# Covering a Helix and Strand Surface on Dodecin

The binder covers a mixed surface on dodecin, a flavoprotein from bacteria. One part is a helix that offers greasy side chains alongside an acidic one. The other is a set of strands carrying aromatic rings, a positive charge and a few small polar groups. A good partner must therefore bury hydrophobic surface and also answer charges of both signs.

Target, dodecin: MSEHVYKIVELVGSSPDGIEAAIQNAVSRASKTIRHMRWFEVVETRGHLAEGNIAHYQVTVKIGFTLEDGESL

Starting binder, a 77-residue minibinder: SEERLSERDQIARAWMRIMARLYAEGASLGELLRFMRPVDERRYRRVADRALASGDPEAQRAATIFLAVLEELRRRR

Here is the predicted structure of the unmutated complex.
Amino acid sequence: MSEHVYKIVELVGSSPDGIEAAIQNAVSRASKTIRHMRWFEVVETRGHLAEGNIAHYQVTVKIGFTLEDGESL
Amino acid sequence: SEERLSERDQIARAWMRIMARLYAEGASLGELLRFMRPVDERRYRRVADRALASGDPEAQRAATIFLAVLEELRRRR
């Protein structure tokens, strides 16, 4: 059982290519500033409609990561 | 084909691929198992089986790791 403390951020990823691409976009963006990401959880999925079509998929994710010593909360 | 997967199956497939990458980068199975919902096990197995049949080496690697995680979960019962 892990004894680490985890910080969570919530992001919305977006993509015209589907929910998997939207999730990957959120994770990829988070990886530019967050180290030691450990998991994600999908909170919800939404779609932006235009002219009767899904223009893009929007996925809200929570990304959990560990902190390094001395890193602020 | 991705058009045949339900939304929940697509989320499970994304989770499986990202989890396998995190495992390869040093995340422990305990951390990964902590946040997997047990009620989704049948879905994860179906998605993993499709990935094993896919001919995509990256998808096959992710599925192999995921099935090992699921087997470890079953052994704990």

On the target, Ile19, Glu20 and Val27 belong to the helix, while Arg38, Trp39, Phe40, Val42 and Thr45 lie in strands. The starting binder met them mostly with its first helix. There, Glu7 hydrogen-bonded to Thr45, Ile11 packed on Val42, Arg13 formed a salt bridge with Glu20, Trp15 and Ile18 lay against Phe40, and Leu22 packed on Arg38. From the second helix, Glu31 paired with Arg38 and Phe35 packed on Trp39.

The structures were modelled, and each verdict on binding comes from a computed estimate of the interface; nothing here was measured. Each trial was compared with the current lead, the best design up to that point.

## 1. Glu7→Leu

For Glu7→Leu, predicted binding to the target was lower, and the starting design remained the current lead. The binder's Glu7, in the first helix, had packed on target Thr45 and hydrogen-bonded to it. Leu7 had no reliably modelled position. A likely reason is that leucine's side chain has no polar group with which to replace that hydrogen bond.

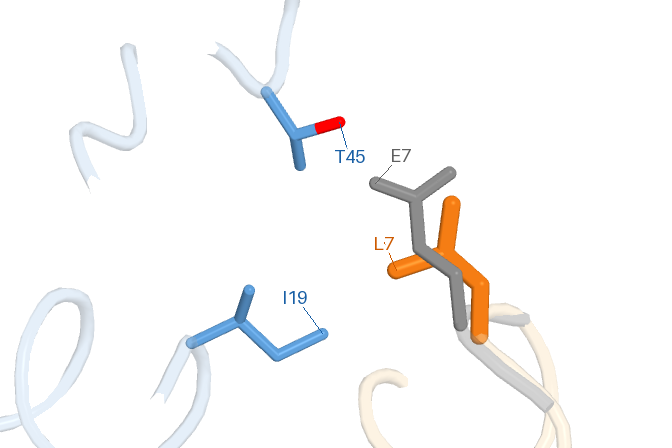
Close-up of Glu7→Leu with target residues Ile19 and Thr45; the old side chain is gray, the new one orange and the target blue. In every panel, a dashed line is a polar contact in that particular model; the text goes by what most predictions agree on, which may be fewer bonds.

## 2. Trp15→Gln with Leu22→Val

Per the model, binding after Trp15→Gln and Leu22→Val moved far upward relative to the starting design, and the double variant became the current lead. Both positions are in the binder's first helix. Trp15 had packed on target Phe40 and hydrogen-bonded to its backbone; Gln15 kept only the packing. Val22, like Leu22, packed on target Arg38.

Other contacts shifted too. Binder Arg17 gained a salt bridge with target Glu20, Arg34 packed on Trp39, and Phe35 reached Phe40, while Ala14 lost its backbone hydrogen bond to Glu20. The new contacts may account for the gain, but the trial cannot divide the credit between the two substitutions.

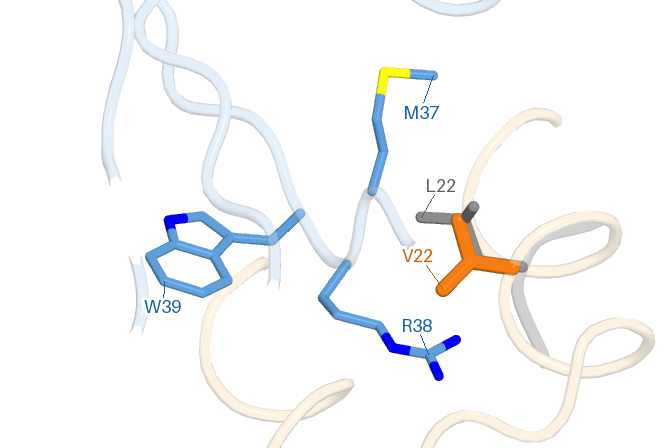
Close-up of Leu22→Val with target residues Met37, Arg38 and Trp39.

## 3. Phe35→Gly

What Phe35→Gly did to binding, by prediction, was strengthen it, and the variant became the current lead. Phe35, in the binder's second helix, had packed on target Arg38, Trp39 and Phe40. Gly35, with no side chain beyond hydrogen, only grazed Trp39, Phe40 and Glu41. Elsewhere, binder Gly26 gained a backbone hydrogen bond to Arg38.

The loss of packing does not explain a gain. One possibility is that the large ring had crowded this part of the interface.

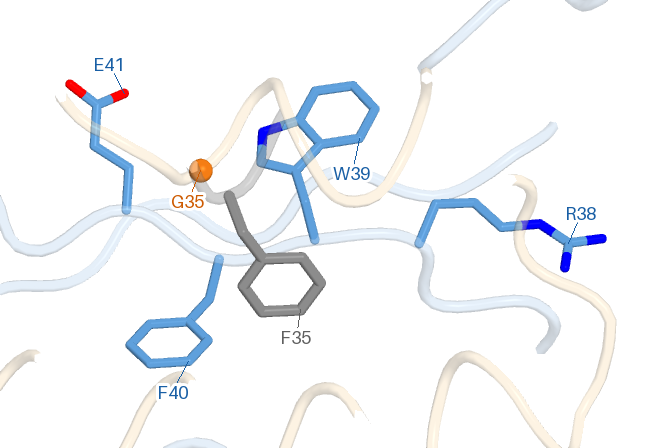
Close-up of Phe35→Gly with target residues Arg38, Trp39, Phe40 and Glu41.

## 4. Ile18→Met

For Ile18→Met, predicted binding to the target was lower, so the lead kept Ile18. In the binder's first helix, Ile18 packed on target Val27 and Phe40. Met18 held both contacts and added Trp39, yet the backbone hydrogen bond from binder Gly26 to target Arg38 disappeared. More packing partners did not mean a better prediction here. Methionine's greater flexibility may have carried a cost, though the contacts do not settle the matter.

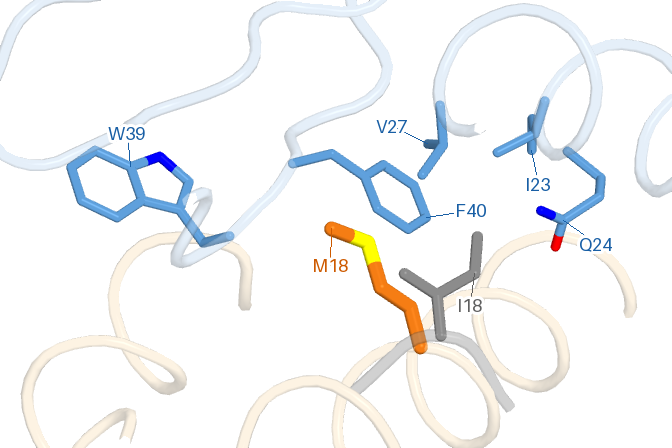
Close-up of Ile18→Met with target residues Ile23, Gln24, Val27, Trp39 and Phe40.

## 5. Glu7→Tyr with Leu32→Phe

Per the model, binding after Glu7→Tyr and Leu32→Phe moved downward relative to the current lead, which was retained. In the lead, binder Glu7 packed on target Ile19 and Thr45 and hydrogen-bonded to Thr45. Tyr7 kept only Ile19. In the second helix, Leu32 had lightly touched Arg38 and Trp39; Phe32 made slight contact with Arg38 alone.

Binder Met19 newly packed on Trp39 and Phe40. Against that, Arg17 lost its salt bridge with Glu20, Gly26 its backbone hydrogen bond to Arg38, and Ala27 its packing on Arg38. These losses fit the decline, but the two substitutions cannot be separated.

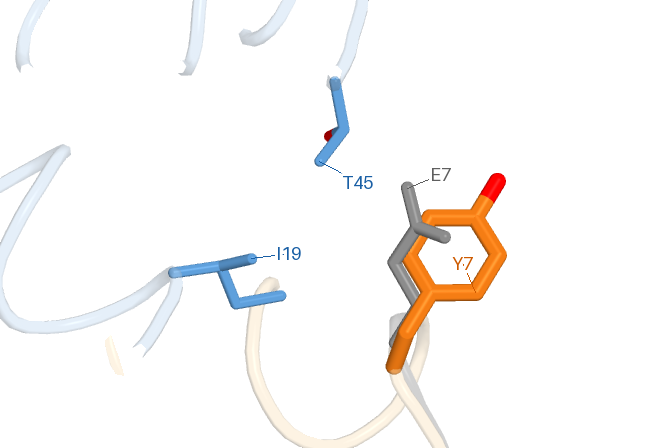
Close-up of Glu7→Tyr with target residues Ile19 and Thr45.

## 6. Gln15→Arg

What Gln15→Arg did to binding, in the model's estimate, was weaken it greatly, and the lead kept Gln15. That residue, in the binder's first helix, packed on target Phe40. Arg15 could not be placed with confidence. Arginine's bulkier end group may have been hard to accommodate beside the ring.

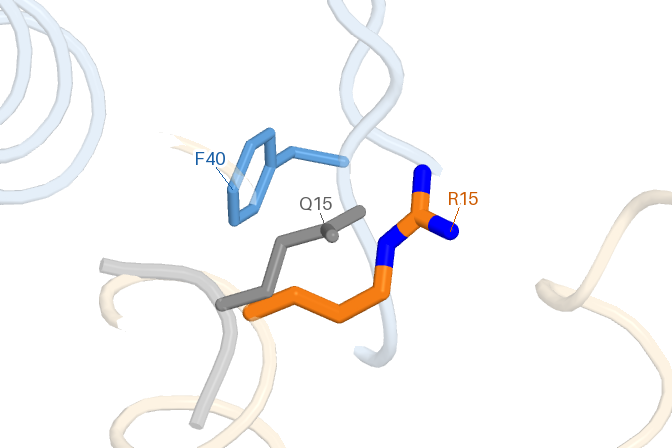
Close-up of Gln15→Arg with target residue Phe40.

## 7. Glu31→Trp

For Glu31→Trp, predicted binding to the target was far lower, and the lead was unchanged. Glu31, in the binder's second helix, did several jobs at once: it hydrogen-bonded to target Tyr6, packed on Tyr6 and Arg38, and formed a salt bridge with Arg38. Trp31 had no dependable modelled placement. Tryptophan carries no negative charge, so it could not have replaced the salt bridge, which probably contributed to the fall.

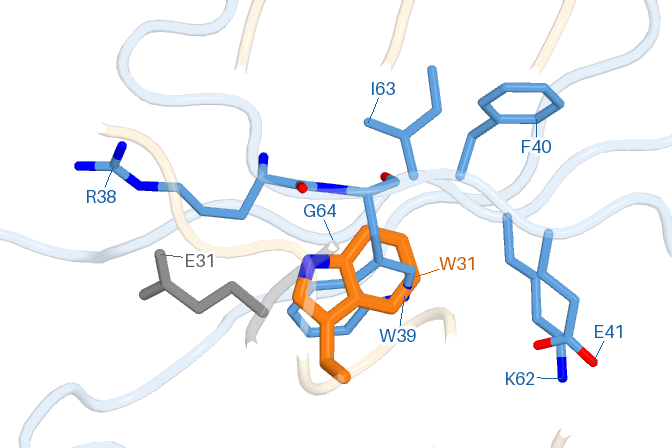
Close-up of Glu31→Trp, with the variant laid onto the earlier design's pose, and target residues Arg38, Trp39, Phe40, Glu41, Lys62, Ile63 and Gly64.

## 8. Gln15→Lys

Per the model, binding after Gln15→Lys moved neither up nor down to any clear degree, and the current lead stayed in place. Like Gln15, Lys15 packed on target Phe40 from the binder's first helix, and its side chain also hydrogen-bonded to the Phe40 backbone. Meanwhile, binder Gly26 lost its backbone hydrogen bond to Arg38. The gain and the loss may have offset each other. A positive charge at position 15 was evidently not ruinous in itself.

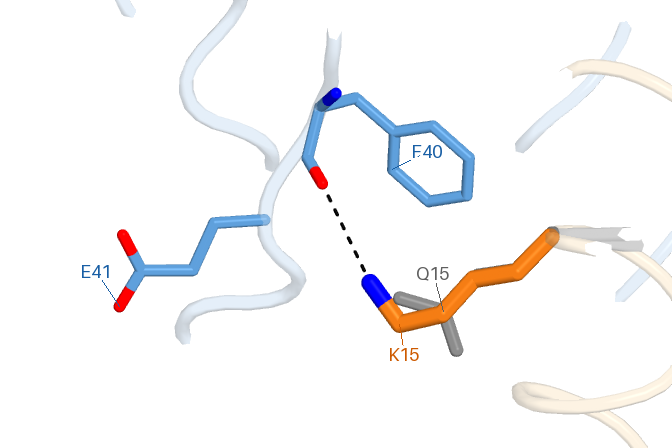
Close-up of Gln15→Lys with target residues Phe40 and Glu41.

## 9. Ile11→Trp

What Ile11→Trp did to binding, as predicted, was weaken it greatly, so the lead kept Ile11. This first-helix residue of the binder packed on target Val42. Trp11 packed on both Val42 and Thr45, but binder Glu7 no longer packed on Thr45. The much larger side chain may have intruded on space that Glu7 had used.

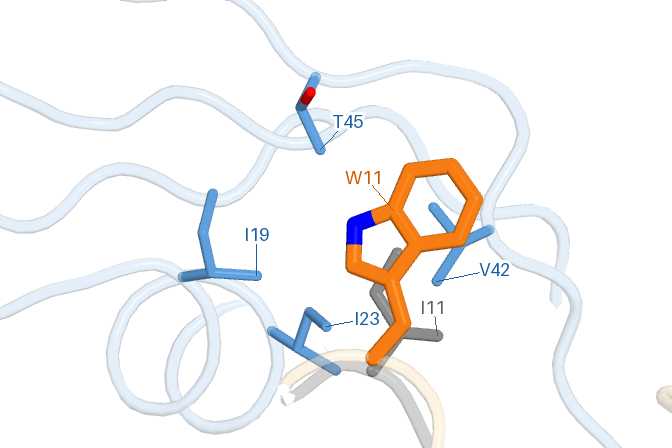
Close-up of Ile11→Trp with target residues Ile19, Ile23, Val42 and Thr45.

## 10. Glu7→Val with Gln10→Pro

For Glu7→Val and Gln10→Pro, predicted binding to the target was lower, and the lead carried on unchanged. Both residues sit in the binder's first helix. Val7 held no lasting contact with the target, giving up Glu7's packing on Ile19 and Thr45 and its hydrogen bond to Thr45. Pro10 still packed on Ile19 but lost Gln10's contact with Glu20.

Binder Gln15 gained a hydrogen bond to the Phe40 backbone, without rescuing the prediction. Proline often disturbs helices, which may have added to the lost contacts, but the pair leaves each substitution's share unknown.

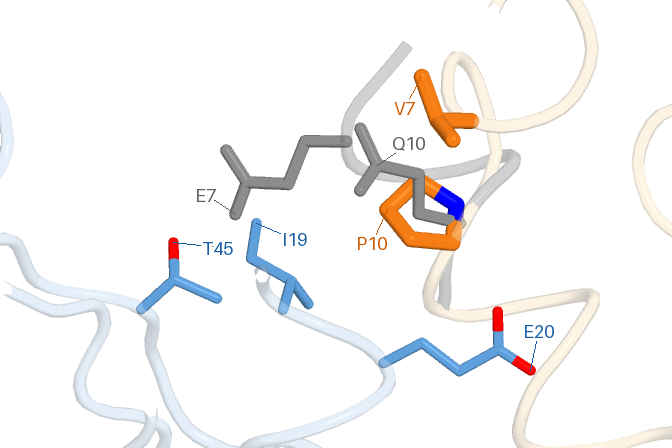
Close-up of Glu7→Val and Gln10→Pro with target residues Ile19, Glu20 and Thr45.

## 11. Gln15→Asn

Per the model, binding after Gln15→Asn moved far downward relative to the current lead, which kept Gln15. Asn15, in the binder's first helix, still packed on target Phe40, so the listed contacts do not explain so large a drop. Asparagine has the same kind of polar group as glutamine on a shorter side chain; reduced reach is a possible cause.

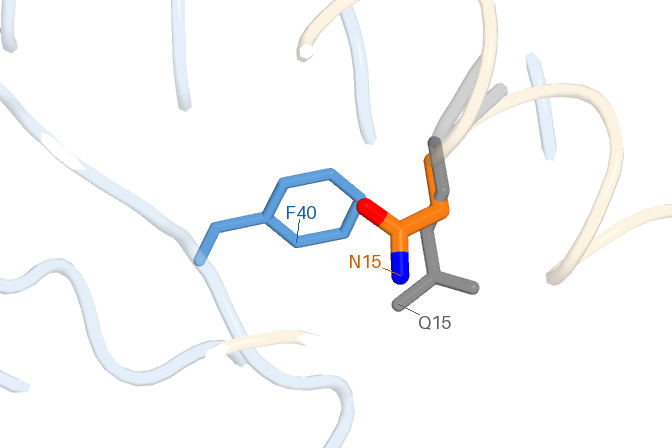
Close-up of Gln15→Asn with target residue Phe40.

## 12. Glu31→Asn

What Glu31→Asn did to binding, by the model's reckoning, was weaken it, and Glu31 stayed in the lead. From the binder's second helix, Asn31 preserved the hydrogen bond to target Tyr6 and the packing on Arg38. It lost the packing on Tyr6 and the salt bridge with Arg38. Asparagine is polar but neutral, so the missing charge is the likeliest reason.

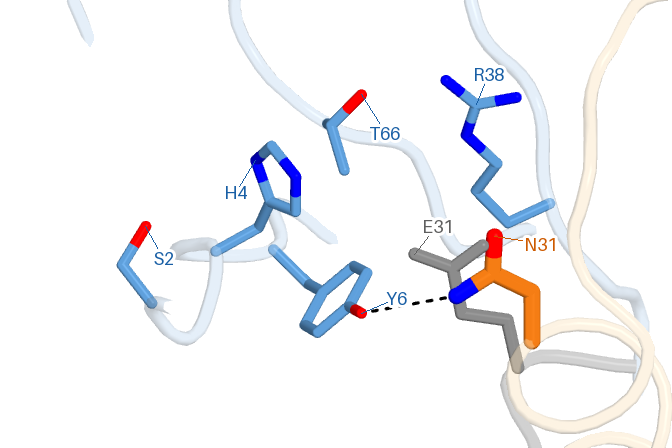
Close-up of Glu31→Asn with target residues Ser2, His4, Tyr6, Arg38 and Thr66.

## 13. Arg13→Met with Gly35→Gln

For Arg13→Met and Gly35→Gln, predicted binding to the target was far lower, and the lead was kept. In the binder's first helix, Arg13 had packed on target Glu20 and formed a salt bridge with it. In the second, Gly35 had just brushed Trp39, Phe40 and Glu41. Neither replacement settled into a trustworthy position. Uncharged methionine cannot restore the salt bridge, but the added bulk at position 35 may also have hurt, and the trial does not distinguish them.

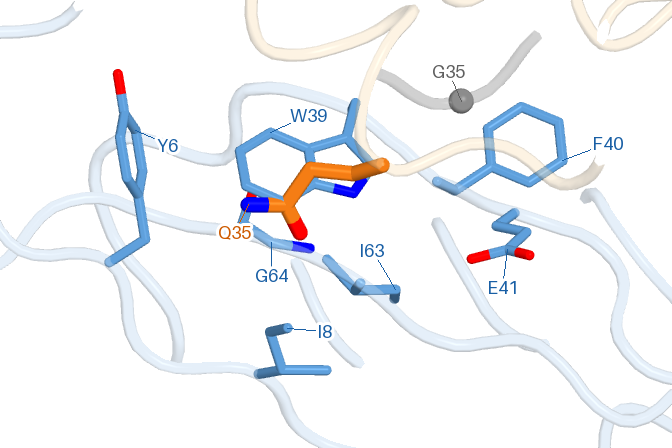
Close-up of Gly35→Gln, with the variant laid onto the earlier design's pose, and target residues Tyr6, Ile8, Trp39, Phe40, Glu41, Ile63 and Gly64.

## 14. Ile18→Pro

Per the model, binding after Ile18→Pro moved far downward relative to the current lead, so Ile18 remained. That binder residue packed on target Val27 and Phe40 from within the first helix, whereas Pro18 had no position the model could support. Proline fits poorly inside a helix, and a disturbed helix would be a plausible cause.

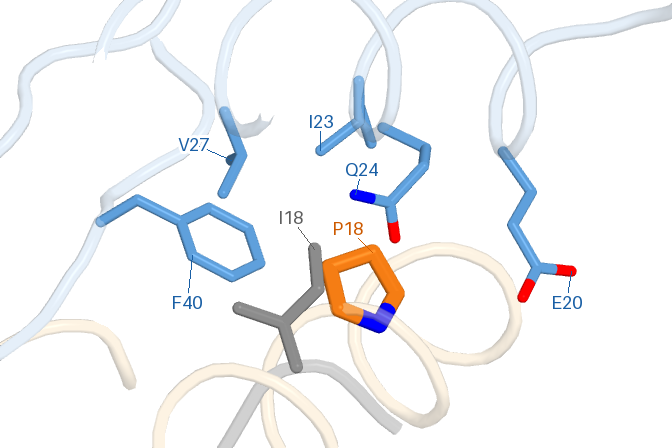
Close-up of Ile18→Pro with target residues Glu20, Ile23, Gln24, Val27 and Phe40.

## 15. Val22→Phe

What Val22→Phe did to binding, according to the prediction, was strengthen it, and the variant became the current lead. Val22, in the binder's first helix, had packed only on target Arg38. Phe22 packed on Val27, Met37, Arg38, Trp39 and Phe40. Nearby, binder Gln15 gained a hydrogen bond to the Phe40 backbone, Ile18 packed on Gln24, and Arg21 hydrogen-bonded to Ser31. The larger aromatic side chain probably helped by covering more of this greasy surface.

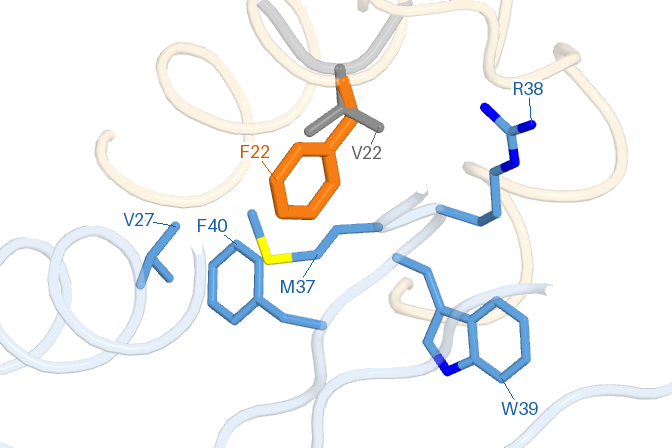
Close-up of Val22→Phe with target residues Val27, Met37, Arg38, Trp39 and Phe40.

## 16. Phe22→Gln

For Phe22→Gln, predicted binding to the target was far lower, and the lead kept Phe22. Gln22, at the same place in the binder's first helix, made only faint contact with target Met37, Arg38, Trp39 and Phe40, and none with Val27. The hydrogen bonds from binder Gln15 and Arg21 vanished, as did Ile18's packing on Gln24; Gln10's new packing on Ile19 did not compensate. A polar side chain is probably a poor substitute for an aromatic one on this hydrophobic patch.

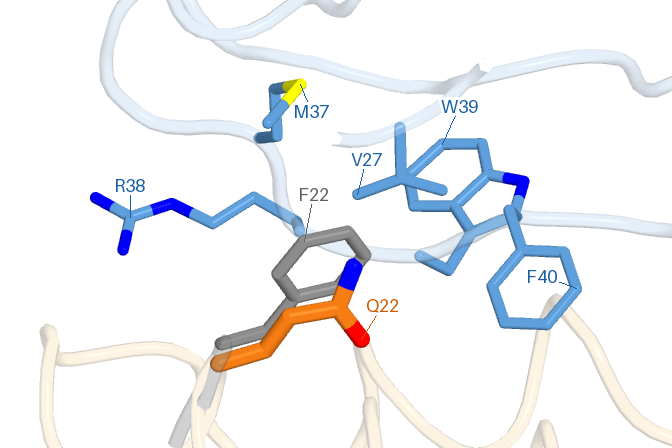
Close-up of Phe22→Gln with target residues Val27, Met37, Arg38, Trp39 and Phe40.

## The best design and what this target wants

The best design overall was the lead established by Val22→Phe. It differs from the starting binder by Trp15→Gln, Leu22→Phe and Phe35→Gly, and its predicted binding was far stronger.

Final binder: SEERLSERDQIARAQMRIMARFYAEGASLGELLRGMRPVDERRYRRVADRALASGDPEAQRAATIFLAVLEELRRRR

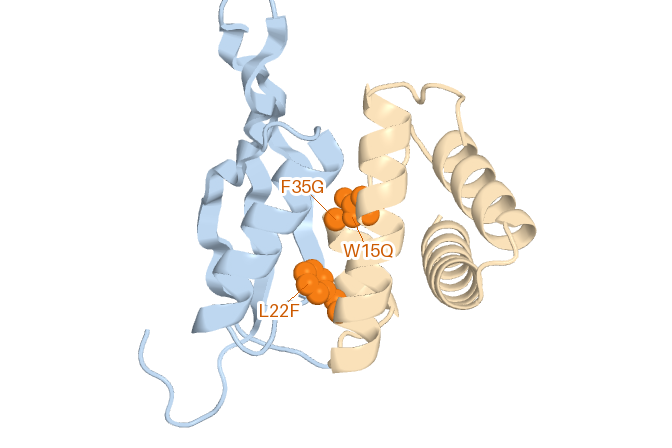
The whole final complex, with the target pale blue, the binder pale orange, and the side chains that differ from the start shown as orange spheres.

The predictions favored an aromatic side chain at binder position 22, where phenylalanine covered target Val27, Met37, Arg38, Trp39 and Phe40. Beside it, isoleucine at 18 was preferred to methionine or proline, and isoleucine at 11 to tryptophan. Good hydrophobic contact here depended on fit as well as size.

The charged groups needed suitable partners. Glutamate at 31 suited target Arg38 and Tyr6; neutral asparagine and tryptophan both fared worse. Glutamate at 7 suited Thr45: leucine alone lowered the prediction, while tyrosine and valine did so only in company with other changes. Arginine at 13 paired with target Glu20, though its replacement was never tested alone.

Position 15, against Phe40, favored glutamine, with lysine about equal; arginine and asparagine were far worse. At 35, glycine was preferred to phenylalanine, and glutamine failed only as part of a pair. The predictions therefore advise against neutralizing position 31, placing a polar side chain at 22, enlarging 11, or putting proline at 18. Proline at 10 and bulk at 35 also deserve caution, with less certainty.